A minibinder for a SWIM-type domain-containing protein

The target comes from a SWIM-type domain-containing protein of Candidatus Bathyarchaeota: MSLDRMVEKARRLLESGRVERVDEEHYNVIGDHGTYTVGRTYEGKVTCNCPGFMSKGRCSHSAAIIILTQTSRPQRVKRKGRG

The starting design is a helical minibinder of 94 residues: PEKKLKEVQEFLNSPKVRTTLEAALKVLGENDGFNITVEELEKMSPEELAEKLEEFKELLRKNVSEFEKMPGGEDAYIIAAGTISMMIDILKRQ

Computed backbone of the complex, before any changes:
């Protein structure tokens, strides 16, 4: 998948409400073939448990979190309650 | 309109975004003669900024292969193209 398509898919995930924040360091992303966990390490790296990330170190799910977290004000992110 | 501009300026003031946009602009300046600075973007009216960001986004897309070749260029493309798209969406929101 090319970078421009990866960014396009990431933008659609964010716009469609498919990104859920689990806690400060974890997000669930609802993809076409299942829900994947995207994490931010305490070092600031973004990881995903999908096959594409495991093989290439990049995917649209991790790209969505990279984009989402570039400002101090997260947008269009549902907070998942585990109270 | 002031809220929209403030939201966009939060992206431009993010150190990671700003550094990334500056690096991307250097590539586009060298390859396409797109010689604009982040400081110039900060001074534009919302309408002017939206038009310039659309041009910036299109030139990034045309040059995606240059970013794929660079060390760290995939991250740079994701951040630049993604945040530019978010800024355009904010500026064109009704």
């Amino acid at each position: 998948m090319s970078l421009d398509r990866m960014v396009e898919k990431a933008r659609r995930l964010l716009e469609s409400g498919r990104v859920e924040r689990v806690d400060e360091e974890h997000y669930n992303v609802i993809g076409d073939h299942g829900t994947y966990t995207v994490g931010r390490t305490y070092e600031g790296k973004v990881t995903c448990n999908c096959p594409g990330f495991m093989s290439k170190g990049r995917c649209s799910h991790s790209a969505a979190i990279i984009i989402l977290t570039q400002t101090s004000r997260p947008q269009r992110v549902k907070r998942k309650g585990r109270g | 309109p002031e809220k929209k501009l403030k939201e966009v300026q939060e992206f431009l003031n993010s150190p990671k975004v700003r550094t990334t946009l500056e690096a991307a602009l250097k590539v586009l300046g060298e390859n396409d003669g797109f010689n604009i600075t982040v400081e110039e973007l900060e001074k534009m009216s919302p309408e002017e900024l939206a038009e310039k960001l659309e041009e910036f986004k299109e030139l990034l897309r045309k040059n995606v292969s240059e970013f794929e070749k660079m060390p760290g260029g995939e991250d740079a493309y994701i951040i630049a193209a993604g945040t530019i798209s978010m800024m355009i969406d904010i500026l064109k929101r009704q």

The target's helices present a nonpolar patch of Leu3, Val7, Ala63, Ile66 and Ile67, bordered by the charged Asp4, Arg11, Glu15 and Arg58 and by a polar stretch from Gln70 to Arg73. The binder meets this site mainly with its fifth helix. All structures and binding effects described here are computed, not measured. Edits are always to the binder, and the working design is the best one so far.

The first mutant is Lys16Ser + Val17Trp + Asp75Ala. In the binder's second helix, Lys16 grazes target Gln70 and Val17 rests on it, while Asp75 in the fifth pairs with target Arg58. With these edits, predicted affinity falls. Neither Trp17 nor Ala75 holds a contact, and binder Ser14 loses its hydrogen bond to the target backbone, perhaps because tryptophan is too bulky for valine's place.

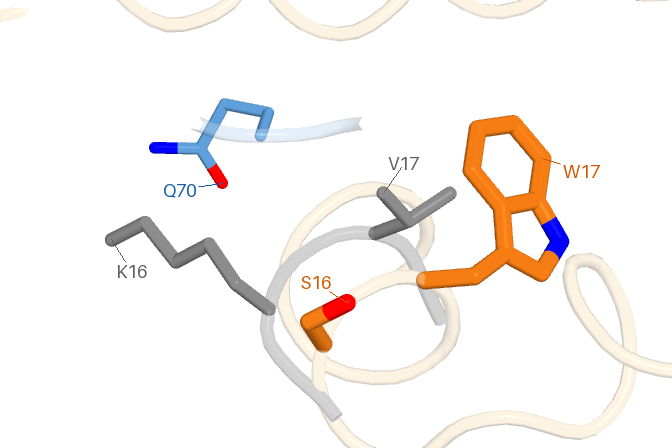
Lys16Ser and Val17Trp near target Gln70, with the old binder laid onto the new pose, old side chains gray, new ones orange and target residues blue. Here and below, any dashes link polar atoms that lie close in one sampled model; the discussion ignores those that don't recur across predictions.

Phe11Asn + Val64Tyr + Tyr77Arg replaces side chains lying against target Thr71, Leu3, and Leu3, Asp4 and Val7, respectively. The mutation compromises modelled affinity. The binder docks differently, with Asn11 at target Leu3, Tyr64 on target Arg73 and Pro74, and Arg77 bonded to the backbone of target Thr71. The lost aromatic rings may have helped set the original orientation.

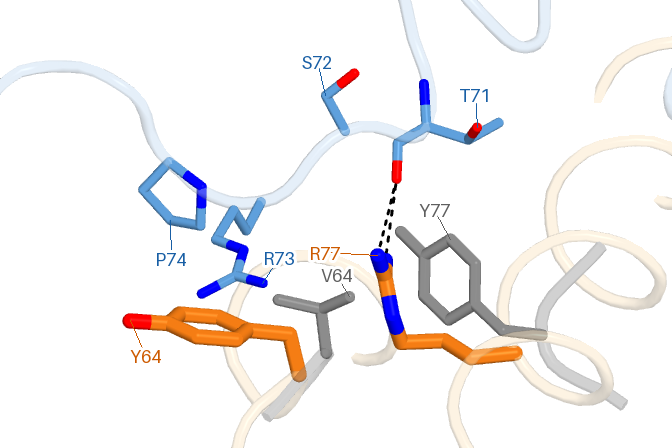
Tyr77Arg and Val64Tyr near target Thr71 to Pro74, with the old binder superimposed on the new pose.

Glu7Val + Lys16Ile + Ile78Arg + Ile79Lys reaches the middle of the site, where binder Ile78 spans the nonpolar patch and Ile79 meets target Ile66 and Gln70. Against the working design, this is predicted to be a far poorer binder. No reliable complex emerges, plausibly because burying charges against hydrocarbon is costly.

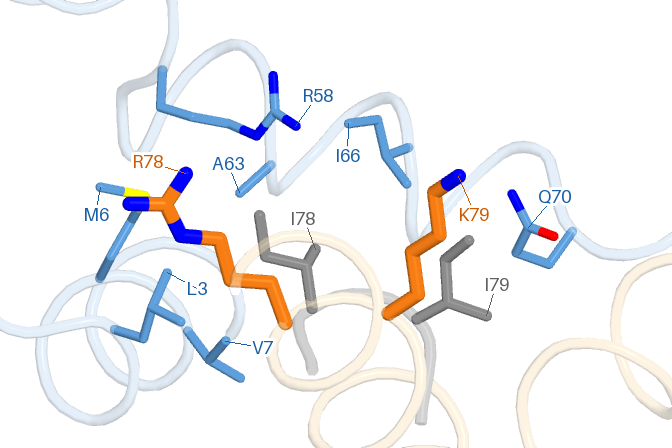
Ile78Arg and Ile79Lys laid onto the earlier pose, near target Leu3, Val7, Ala63, Ile66 and Gln70.

In Glu10Asp + Glu68Val + Glu74Pro + Ala81Lys, the original Glu10 pairs with target Arg73, the other glutamates touch target Leu3, and Ala81 touches target Val7. Per the model, the edits probably impair recognition. Lys81 gains a salt bridge to target Asp4 and Pro74 meets target Arg58, but Asp10 has no partner and binder Tyr77 leaves target Val7. The gains apparently do not repay the losses.

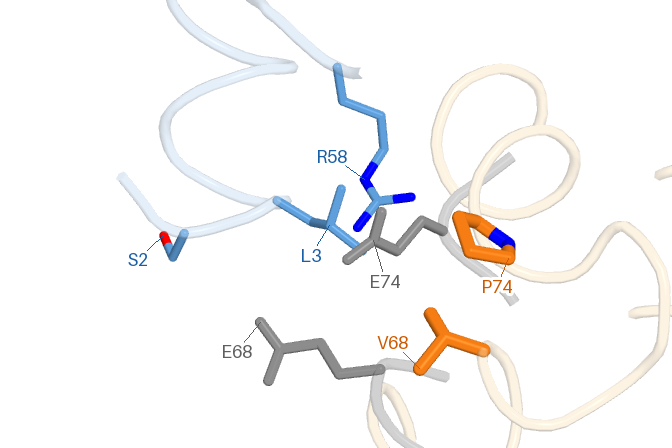
Glu74Pro and Glu68Val near target Leu3 and Arg58.

Glu74Asp + Asp75Phe + Ser85Leu + Asp89Ser alters the fifth helix, whose Asp75 and Asp89 form salt bridges with target Arg58 and Arg11. With these edits, computed affinity stays about where it was, and the starting design is retained. Asp74 takes over target Arg58, Phe75 and Leu85 lie on target Ile66 and Arg11, and Ser89 hydrogen-bonds to target Glu15. The rim seems to accept an exchange of contacts.

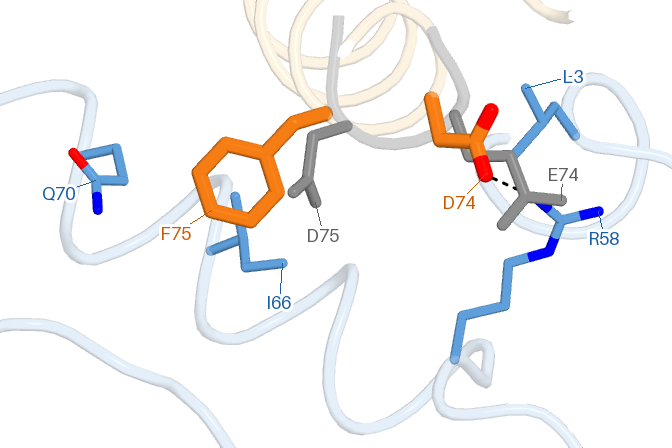
Glu74Asp and Asp75Phe near target Leu3, Arg58 and Ile66.

In Gln9Lys + Ser14Phe + Met86Ile, the original Gln9 makes no contact, the loop residue Ser14 bonds to the backbone of target Gln70, and Met86 rests on target Ile67. The mutation boosts predicted affinity and becomes the working design. Phe14 lies across target Thr71 and Ser72, whereas Lys9 is free and Ile86 only skims the target. The ring's broad surface is the likeliest cause, though it is not tested alone.

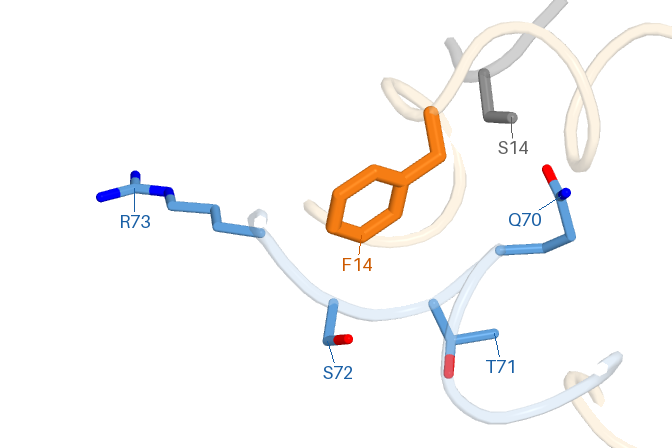
Ser14Phe beside target Gln70 to Arg73.

Phe14Asn + Arg61Lys + Asp75Ala replaces that ring, a fourth-helix arginine on target Asp4, and an aspartate now grazing target Ile66. The result is predicted to be a poorer binder than the working design. Asn14 hydrogen-bonds to target Thr71 and Ser72, and Lys61 scarcely reaches target Asp4. Hydrogen bonds that compete with water may be worth less here than packing.

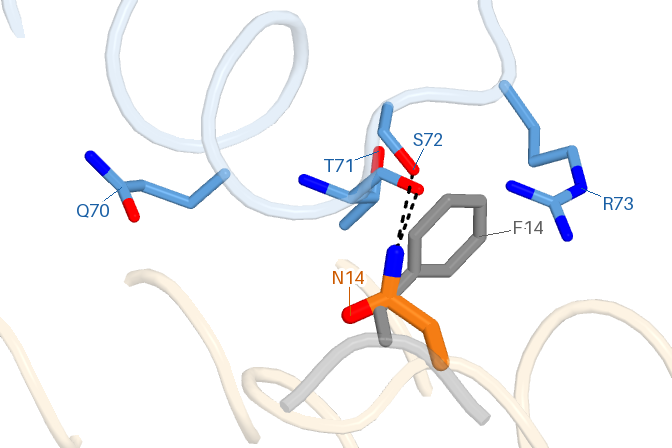
Phe14Asn beside target Gln70 to Arg73.

Ile79Phe + Gly82Glu + Ser85Lys follows the face of the fifth helix, where Ile79 meets target Ile66 and Gln70, Gly82 sits close to target Val7 and Ile67, and Ser85 meets target Arg11. Per the model, recognition is probably severely impaired. No dependable pose is found; a glutamate may have neither room nor a charge partner in glycine's place.

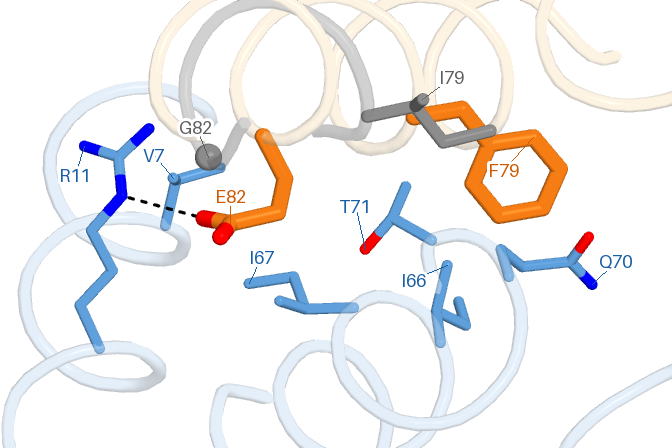
Ile79Phe and Gly82Glu near target Val7, Ile66, Ile67 and Gln70.

Phe11Leu + Tyr77Asp + Ile78His + Ser85Arg changes the pair covering target Leu3 and Val7, along with contacts to target Thr71 and Arg11. With these edits, expected affinity falls sharply. The binder cannot be placed with confidence, probably because aspartate and histidine make a poor cover for the nonpolar patch.

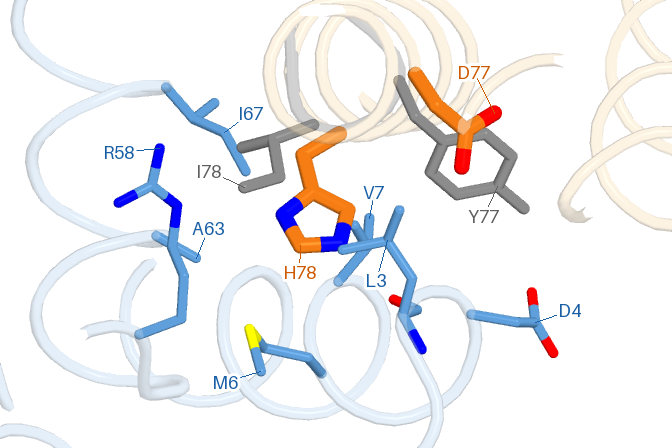
Ile78His and Tyr77Asp laid onto the earlier pose, near target Leu3, Asp4, Val7 and Ile67.

In Phe11Leu + Glu39Asp + Ser65Pro + Glu74Asp, two of the old residues touch the target: first-helix Phe11 at target Thr71, and Glu74 at target Leu3 and Arg58. The mutation boosts modelled affinity, and all four edits are carried forward. Leu11 keeps its contact, Asp74 adds packing to the salt bridge with target Arg58, and binder Glu10 pairs with target Arg73. The shorter acid may fit more snugly, but its share is not isolated.

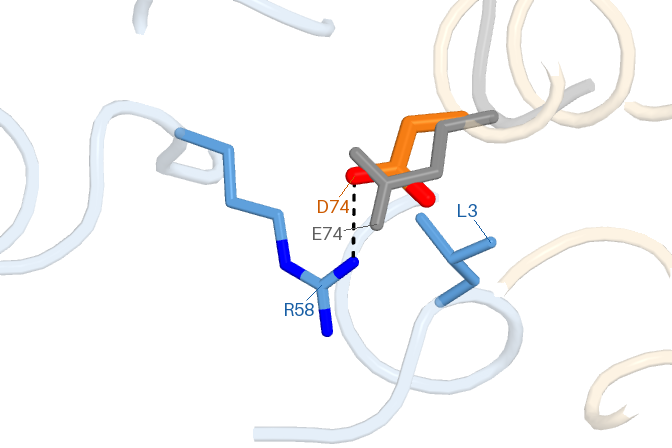
Glu74Asp near target Leu3 and Arg58.

Lys16Met + Asp74Glu + Thr83Gln + Ile86Ser restores the longer acid and replaces Lys16, now on target Gln70, and Thr83 and Ile86, both on target Thr71. Against the working design, the prediction is a much poorer binder. With no trustworthy pose to inspect, disturbed packing around target Thr71 is as plausible a cause as the reversal.

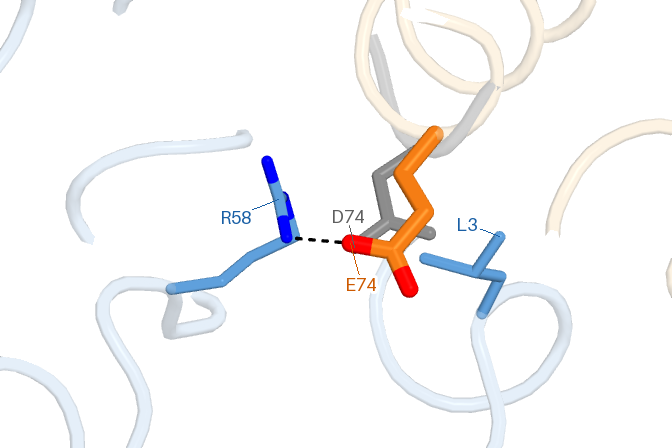
Asp74Glu near target Leu3 and Arg58.

Pro1Ser + Lys3Glu + Lys16Gly + Lys57Trp changes two noncontacting residues, the lysine on target Gln70, and a fourth-helix lysine near the like charge of target Arg11. Per the model, it probably enhances recognition, and it becomes the working design. Gly16 only brushes the target and Trp57 makes no lasting contact, but binder Ser85 gains a hydrogen bond to target Arg11. Relief of charge repulsion is a reasonable inference.

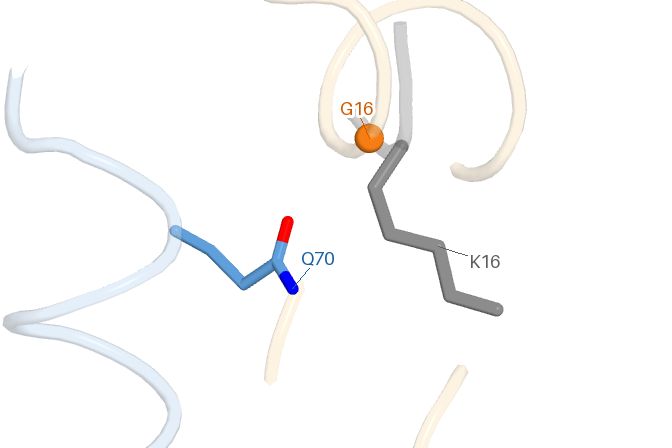
Lys16Gly beside target Gln70.

In Glu10Tyr + Thr83Ile + Ile86Val + Arg93Met, the old Glu10 and Arg93 are currently unengaged, Thr83 touches target Thr71, and Ile86 spans target Arg11 and Thr71. With these edits, predicted affinity drops steeply. Val86 keeps both partners, but Ile83 shifts to target Gln70 and binder Ile78 loses target Ile67. The helix may sit less well, although such small changes hardly explain so large a loss.

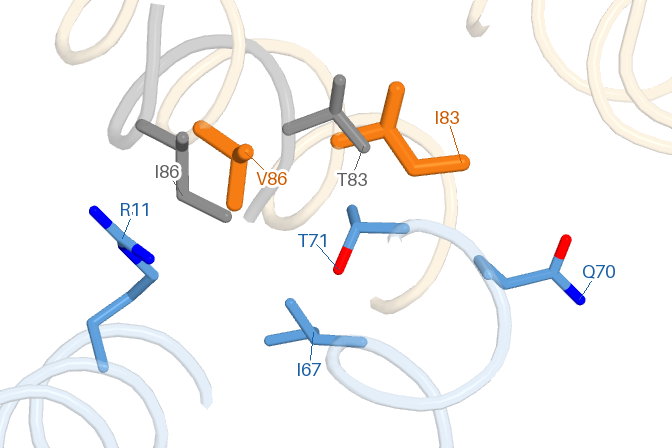
Ile86Val and Thr83Ile near target Arg11, Ile67, Gln70 and Thr71.

Glu10Gly + Tyr77Ser + Gly82Lys replaces the ring over target Leu3, Asp4 and Val7 and the glycine facing target Val7, Arg11 and Ile67. The mutation greatly compromises computed affinity. No convincing complex forms, consistent with lost aromatic packing, crowding by lysine, or both.

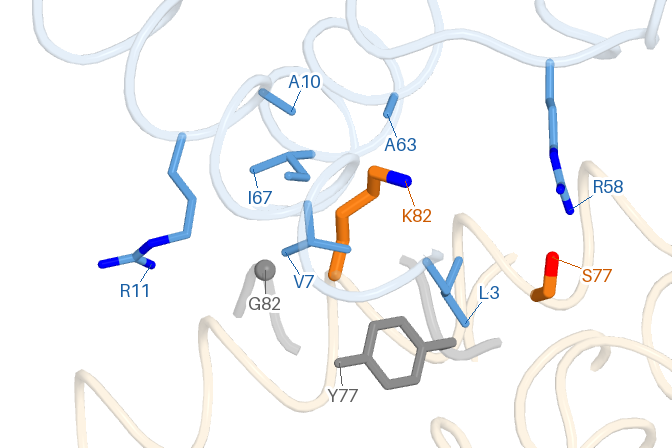
Gly82Lys and Tyr77Ser near target Leu3, Val7, Arg11 and Ile67.

Glu10Asp + Val17Ser + Asp74Ser + Asp89Glu involves Val17 on target Gln70, Asp74 on target Leu3, and Asp89 paired with target Arg11. It is predicted to leave a far poorer binder than the working design. Ser17 bonds to the backbone of target Gln70 and Ser74 still touches target Leu3, while Glu89 loses the salt bridge yet stays near target Glu15. Uncompensated repulsion and lost valine packing may both contribute.

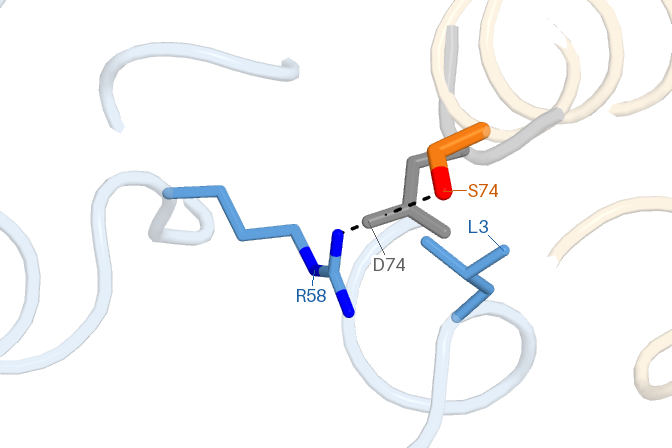
Asp74Ser near target Leu3 and Arg58.

Glu10Ser + Asp74Asn + Ile86Thr changes a free glutamate, the acid on target Leu3, and the isoleucine on target Arg11 and Thr71. Per the model, recognition probably suffers greatly. Asn74 keeps its packing and hydrogen-bonds to target Arg58, but Thr86 retains only a glancing contact with target Thr71. Lost charge at 74 and lost nonpolar surface at 86 are both candidates.

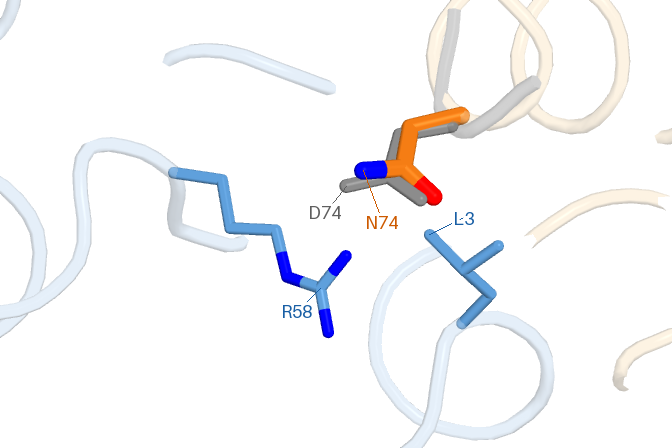
Asp74Asn near target Leu3 and Arg58.

Leu11Ser + Glu68Lys + Tyr77Met + Ile79Trp replaces residues resting on target Thr71, Leu3, Val7 and Ile66, among others. With these edits, modelled affinity falls a long way. The binder finds no settled position, perhaps because tryptophan overfills its space while other packing is removed.

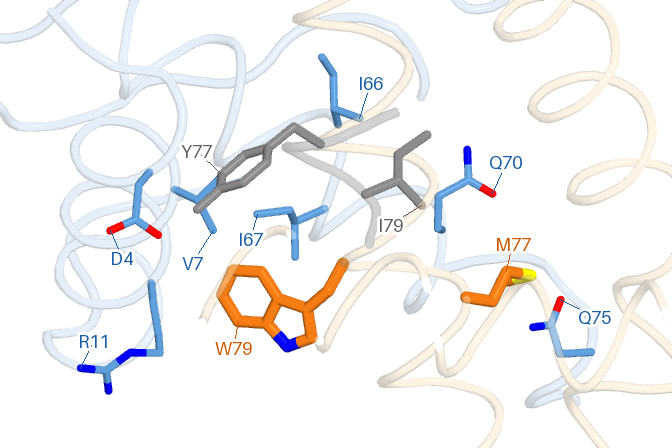
Ile79Trp and Tyr77Met near target Asp4, Val7, Ile66 and Gln70.

The best design overall combines Gln9Lys + Ser14Phe + Met86Ile, Phe11Leu + Glu39Asp + Ser65Pro + Glu74Asp, and Pro1Ser + Lys3Glu + Lys16Gly + Lys57Trp. It is predicted to bind far better than the starting design, through a confidently modelled interface.

Its sequence is: SEEKLKEVKELLNFPGVRTTLEAALKVLGENDGFNITVDELEKMSPEELAEKLEEFWELLRKNVPEFEKMPGGDDAYIIAAGTISIMIDILKRQ

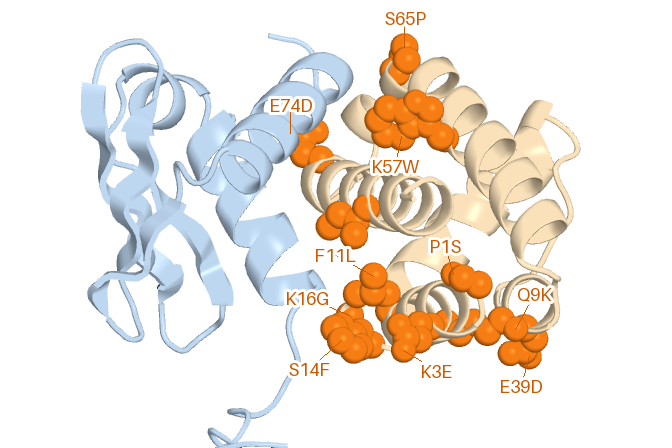
The final complex, with the target pale blue, the binder pale orange, and side chains that differ from the start as orange spheres.

Although edits made in groups leave individual roles uncertain, the predictions favor a binder helix that covers the target's nonpolar patch with an aromatic Tyr77, aliphatic Ile78 and Ile79, and small residues at 81 and 82. Along target Gln70 to Arg73, they favor packing by binder Leu11, Phe14, Val17, Thr83 and Ile86. At the charged rim, they favor aspartate at 74 near target Arg58 and, around target Arg11, binder Ser85 and Asp89 with no lysine at 57, though the rim tolerates some exchange. They disfavor charges at 77, 78, 79 and 82, large rings at 17 and 79, and small polar replacements for the side chains that pack at 11, 14, 17 and 86.